The target is a DUF4375 domain-containing protein from Bacillales.

Target sequence: MTNEDYESVVQNATKFSDMSLPVWHLEITGKCLCELSNFDLIRCIRQDVFTDLATFEIIERIDEQNTPFYADIDSMELMEKLSSVNSDILSAYKSKLDKMIENVETNGLIDLADIWMFDEQKETYQGYINIIKSKIH

Starting minibinder: MELTAKEKFDKYKKEAREVIGAIKKSKEVEKEAFFRVLYLHEQLSKAYNIAFAKGELTDKEFNDYFIISKQAFNLSDYVRKKSEAGEINFYN

This is the structural model for those sequences.
Amino acid sequence: MTNEDYESVVQNATKFSDMSLPVWHLEITGKCLCELSNFDLIRCIRQDVFTDLATFEIIERIDEQNTPFYADIDSMELMEKLSSVNSDILSAYKSKLDKMIENVETNGLIDLADIWMFDEQKETYQGYINIIKSKIH
Amino acid sequence: MELTAKEKFDKYKKEAREVIGAIKKSKEVEKEAFFRVLYLHEQLSKAYNIAFAKGELTDKEFNDYFIISKQAFNLSDYVRKKSEAGEINFYN
């Protein structure tokens, strides 16, 4: 790895290029739900824009984590943001969330793959799941 | 002369596993190791996309890439959270 390669990776990793809220909102309004990136969905939750629709799509993406490597975000941040959603919205998706949680806990990556860098990350991820469970009953 | 996509995939997979393994064993991440994982993940992903499109990867190699990609994203999440907490400073 050259110094220029290293500098490029550092710059990309530290670069935050968020559109202003009004510009971003206009941009995503012209997209269908399936066209939004995981970053867009997380921003929807963070800034309370299209939250109900973003919640639905996040649940779908977590439940279908067997999708190819093209996901531009790991499941940790998606689950974190899902757990932060208002309980009224989450409760509206209870049946869908129960299915997602079952898949994650019994057939998902938590127990079958060595994806955790540190043990505390697995515990944190489980914590997000427990928050969701508590919010929907 | 120049390595093929498959040869690059094999090279970067080996290098990524070595750095990730060292981080996991030490239970610590240093700035240089973190950015090396980000670099290797980026290079591995580029090689993966080409080799996969050419049909040169087995199901095992797809799974190997998936695990490394998840490890890299989880390392990034760890570093982000520690940085937000003021416990490390890898970003100026």

All structures and binding effects here were computed, not measured.

The first design was E32→N/K70→M. Binder E32, in helix 2, grazed the target's Y6, while K70, in helix 3, packed against its I115. In the prediction, the pair appeared neutral for binding, so the starting design remained the running best. N32 found no stable partner and M70 still lay against I115. Binder Y78 and K82 picked up contacts with target Q121 and E120, to no net benefit.

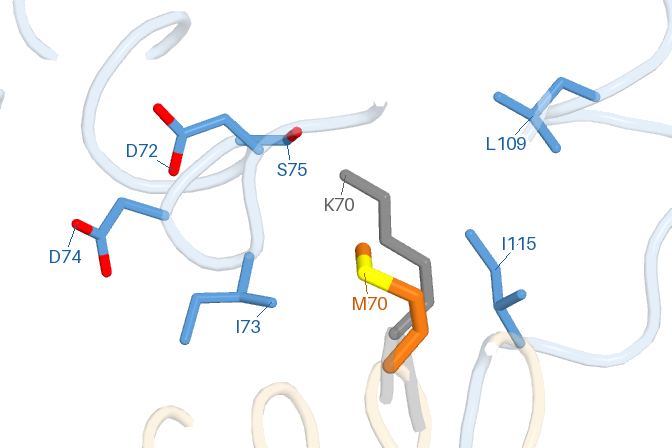
K70→M near target I73 and I115, with the old side chain in gray, the new one in orange and target residues in blue. In every panel, a dashed line is a polar contact in that particular model; the discussion ignores those that don't recur across predictions.

Next came L75→I, at a helix 3 leucine resting on the target's M117 and F118. Predicted binding dropped sharply, and the swap was discarded. The variant could not be placed on the target with confidence, so any explanation is tentative. Isoleucine branches right next to the backbone, which may fit this hydrophobic patch, or the helix itself, less well than leucine.

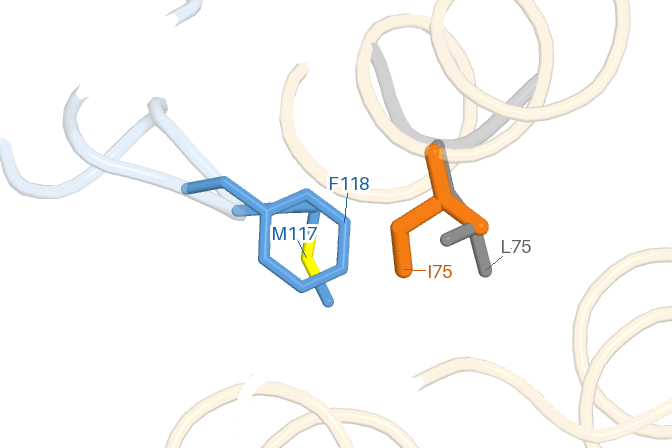
L75→I laid onto the earlier pose, with target M117 and F118.

R36→K changed a helix 2 arginine that only brushed target M1 and Y6. It was expected to leave affinity about the same and was not kept. K36 made no lasting contact, and binder F62 slipped off target P68. The arginine had probably contributed little.

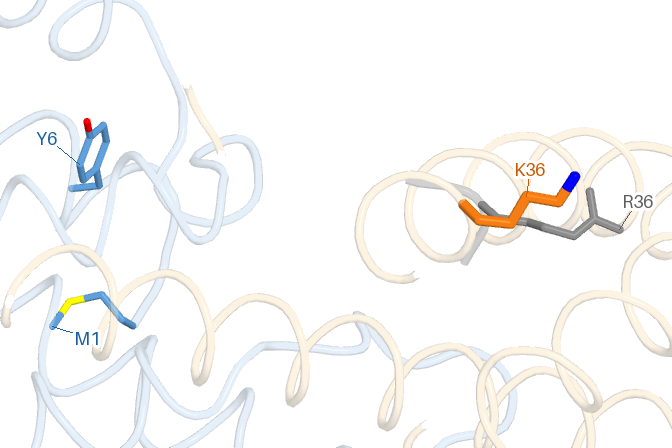
R36→K beside target M1 and Y6.

D77→F replaced a helix 3 aspartate that touched target M76 and sat near the like-charged E80. The predicted effect was affinity-enhancing, and this design became the running best. The ring packed against the target's M76, E77, E80 and Y128, while binder V29 reached F118 and binder R80 formed a salt bridge to D74. The swap likely did two jobs, removing a charge repulsion and covering more surface.

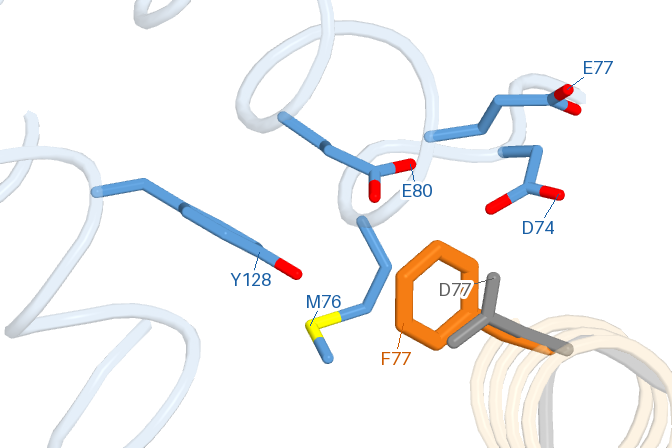
D77→F among target M76, E77, E80 and Y128.

K70→M was then tried alone. In the new running best, the lysine hydrogen-bonded to target Q65 and the backbone of I73, besides packing on I115. With methionine introduced, computed affinity fell, so the lysine stayed. M70 kept only the I115 contact, since its side chain cannot donate hydrogen bonds. That may explain the difference from the first design, where the lysine had no such bonds to lose.

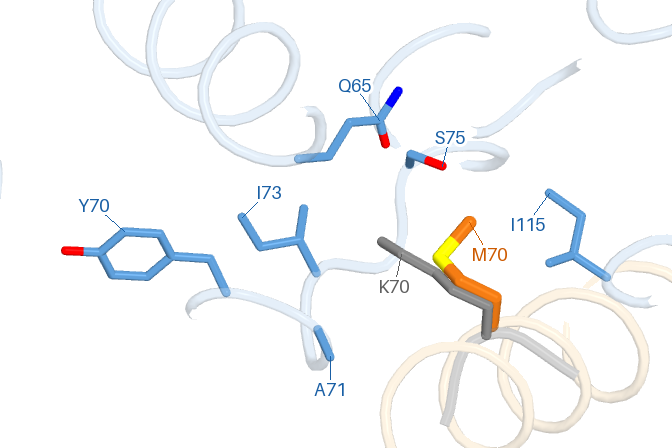
K70→M with target Q65, I73 and I115.

K27→Y altered a binder loop residue at the fringe of target F118. Modelled binding appeared unchanged, and the swap was left behind. The tyrosine settled against F118 and binder K70 gained a contact with L109, but binder L75 lost its hold on F118. One contact may simply have been traded for another.

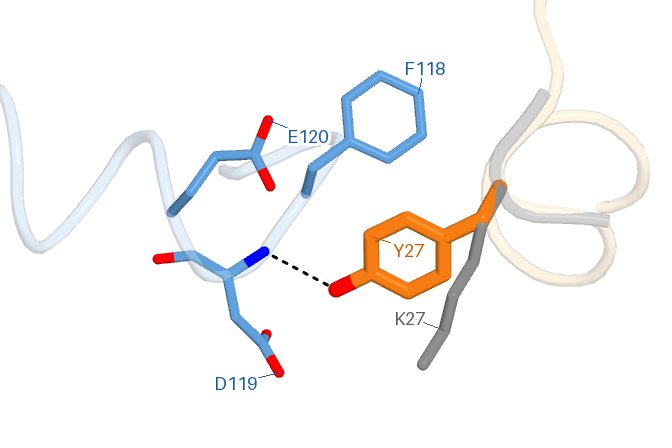
K27→Y next to target F118.

K70→Q returned to the lysine that touched target Q65, I73 and I115. Predicted binding moved upward, making this the running best. Glutamine kept the I73 backbone hydrogen bond and the I115 packing, though not the bond to Q65. Nearby, binder S45 gained a hydrogen bond to target D72, and Y48 and F52 engaged P68, while F62, F66 and S69 each lost a contact. Position 70 seemed to need a hydrogen-bond donor more than a charge, and the shorter side chain may have let helix 2 settle closer.

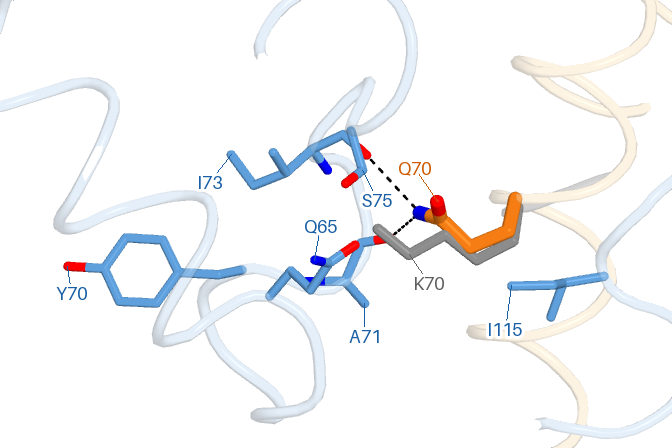
K70→Q with target Q65, I73 and I115.

In N49→K/Y78→W, the helix 2 asparagine had no consistent target contact and the helix 3 tyrosine packed on target F118. The pair was expected to raise affinity, and both swaps entered the running best. W78 stayed on F118, and K49 just reached target D72. A larger ring or a positive charge near an aspartate could each have helped, but this design could not separate them.

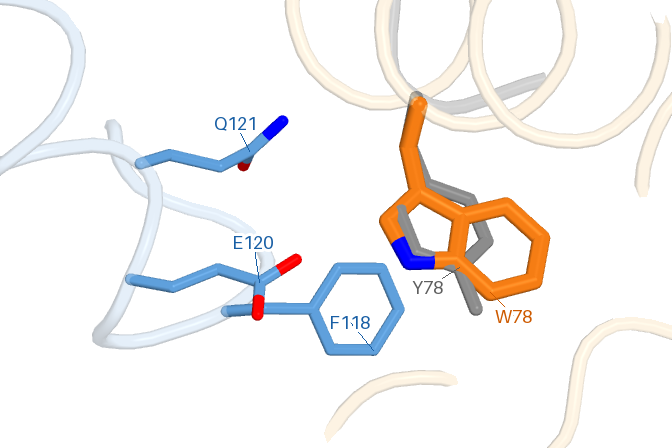
Y78→W with target F118, E120 and Q121.

E42→D shortened a helix 2 glutamate that hydrogen-bonded to target N12. It was computed to be affinity-neutral and was not adopted. The aspartate had no steady partner, suggesting that the N12 bond was worth little.

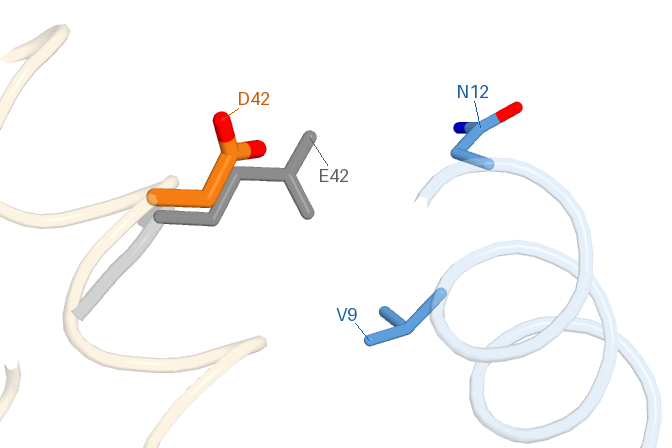
E42→D near target V9 and N12.

I23→P/K49→N changed a helix 1 isoleucine that packed on target M117 and reverted the lysine that skimmed D72. With both introduced, predicted affinity fell steeply, and the design was dropped. The binder took a different pose, with neither new residue in stable contact. Proline was the likelier culprit, because it disrupts helices and earlier designs had tolerated N49.

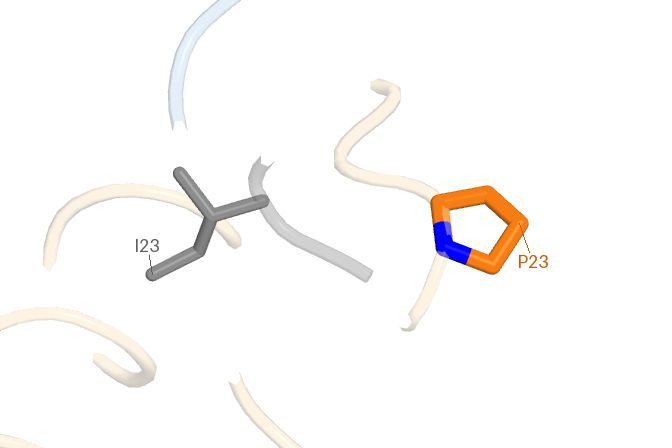
I23→P with the old binder laid onto the new pose and no target residue close enough to draw.

I67→T/F77→M made two swaps in helix 3. I67 lay against target D114, and F77 covered target M76, E77, E80 and Y128. The model suggested badly compromised binding, so neither was kept. T67 still touched D114, but M77 only grazed target D74 and E77. Binder K24 also lost its bond to the D114 backbone, and F66 its contact with N66. Flexible methionine probably could not replace a flat ring, although threonine, a poor helix former, may have contributed.

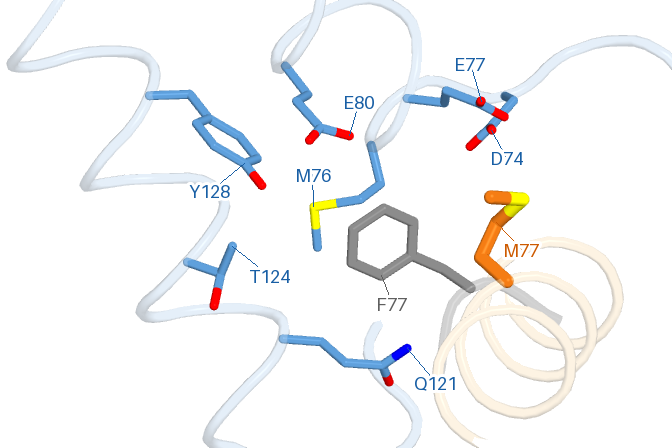
F77→M with target D74, M76, E77, E80 and Y128.

F77→H/W78→Y changed that same phenylalanine along with the tryptophan on target F118. Predicted binding moved neither way, and the running best stood. H77 packed on target M76 and hydrogen-bonded to E80 and Y128, while Y78 kept the F118 contact. A polar ring apparently could make up in hydrogen bonds what it gave away in packing, and tryptophan did not look essential at 78.

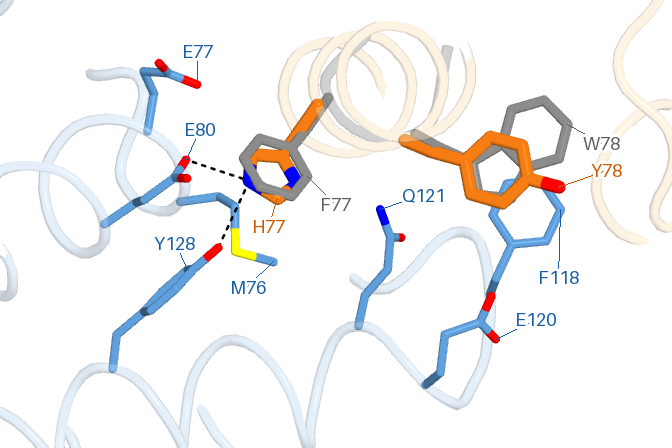
F77→H/W78→Y with target M76, E80, F118 and Y128.

Y39→F/E42→D involved two helix 2 residues, the tyrosine on target M1, D5 and V9 and the glutamate bonded to N12. Affinity was expected to remain roughly intact, and the pair was not carried forward. F39 touched only D5, and D42 again had no stable contact. The tyrosine's hydroxyl therefore seemed dispensable.

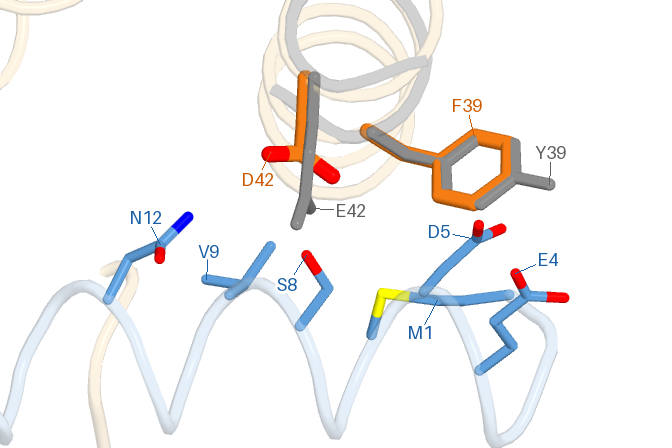
Y39→F/E42→D with target M1, D5, V9 and N12.

Q71→K/F73→E sat in the middle of helix 3. Q71 hydrogen-bonded to the target's D114 backbone and packed on I115 and M117, while F73 lay across target D72, I73 and D74. The pair was predicted to be strongly affinity-reducing and was rejected. K71 preserved the glutamine's contacts and added a salt bridge to D114. E73, however, lost the packing and put a negative charge beside D74, and binder K24, E42 and S45 lost hydrogen bonds. The glutamate was the more plausible cause, though it was not tested alone.

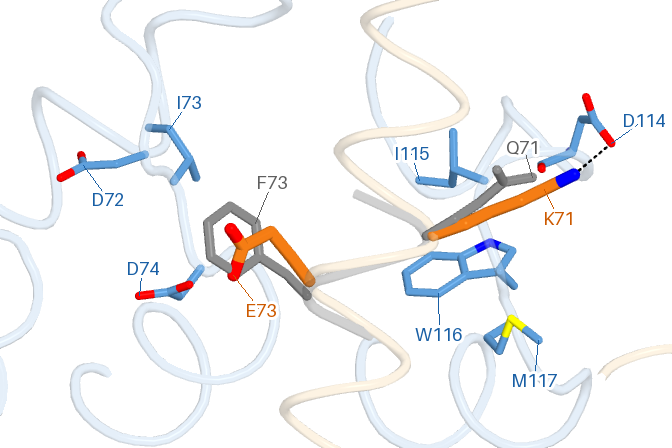
Q71→K/F73→E with target D72, I73, D74, D114, I115 and M117.

Y39→D/F73→Y changed the rings that rested on target M1, D5 and V9 and on target D72 to D74, respectively. With these swaps, modelled affinity fell, and the running best was retained. Y73 kept the phenylalanine's contacts, whereas D39 made none reliably, and binder E42, Y65 and F66 each lost one. The likelier problem was at 39, where an acid replaced a ring near target D5.

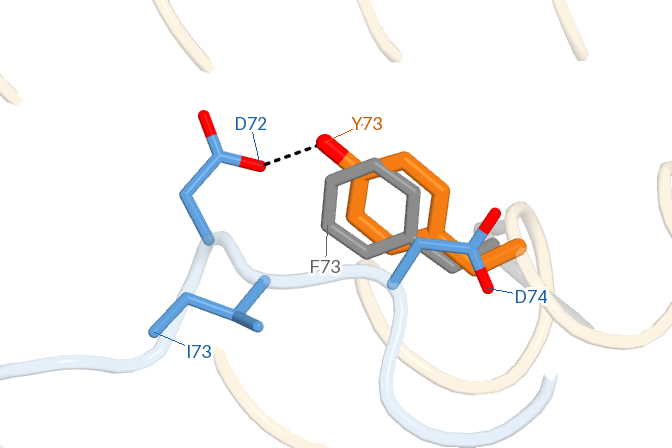
F73→Y over target D72, I73 and D74.

F66→L/F73→E replaced two helix 3 phenylalanines. F66 packed on target Q65, N66, A71 and L109, and F73 on D72 to D74. In the calculation, binding appeared to suffer heavily, and the design was set aside. L66 scarcely reached N66, and E73 touched only D74. Binder Q70 gained a hydrogen bond to target S75, but E42, Y48 and Y65 lost contacts. Both swaps gave up broad aromatic packing, so either could have been responsible.

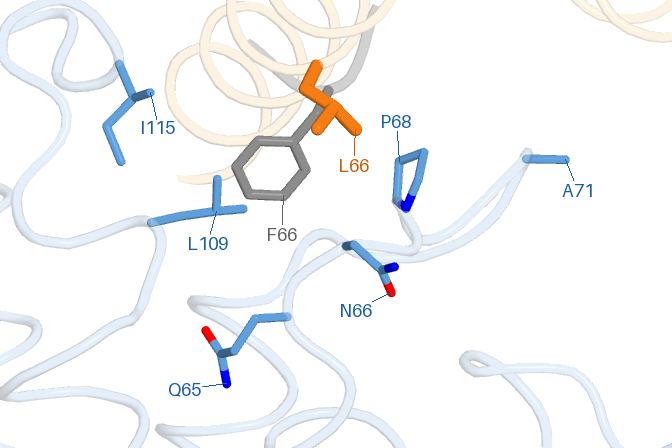
F66→L with target Q65, N66, A71 and L109.

The overall best carried N49→K/K70→Q/D77→F/Y78→W. It had a confidently modelled interface and was predicted to bind far better than the starting design.

Final sequence: MELTAKEKFDKYKKEAREVIGAIKKSKEVEKEAFFRVLYLHEQLSKAYKIAFAKGELTDKEFNDYFIISQQAFNLSFWVRKKSEAGEINFYN

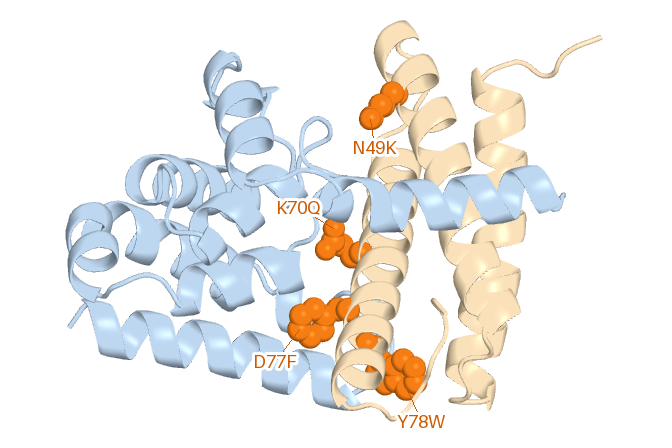
The final complex, with the target in pale blue, the binder in pale orange and the changed side chains as orange spheres.

The predictions favored a binder built around helix 3. They preferred leucine at 75 and an aromatic at 78 against the target's M117 and F118, with an unbroken helix 1 bringing I20, I23 and K24 onto M117. Position 77 did best with a ring facing target M76, E80 and Y128, and both phenylalanine and histidine served. Glutamine was the best residue tried at 70, where it joined binder Q71 and N74 in hydrogen-bonding to the target's backbone. Rings also appeared worth keeping at 39, 66 and 73, though that evidence came from paired swaps. Positions 27, 32, 36 and 42 tolerated the changes tried.

The predictions argued against acidic side chains at 39, 73 and 77, all of which face acidic target residues. They also disfavored isoleucine at 75, methionine at 70 or 77, and proline at 23, although the evidence against M77 and P23 likewise came from pairs.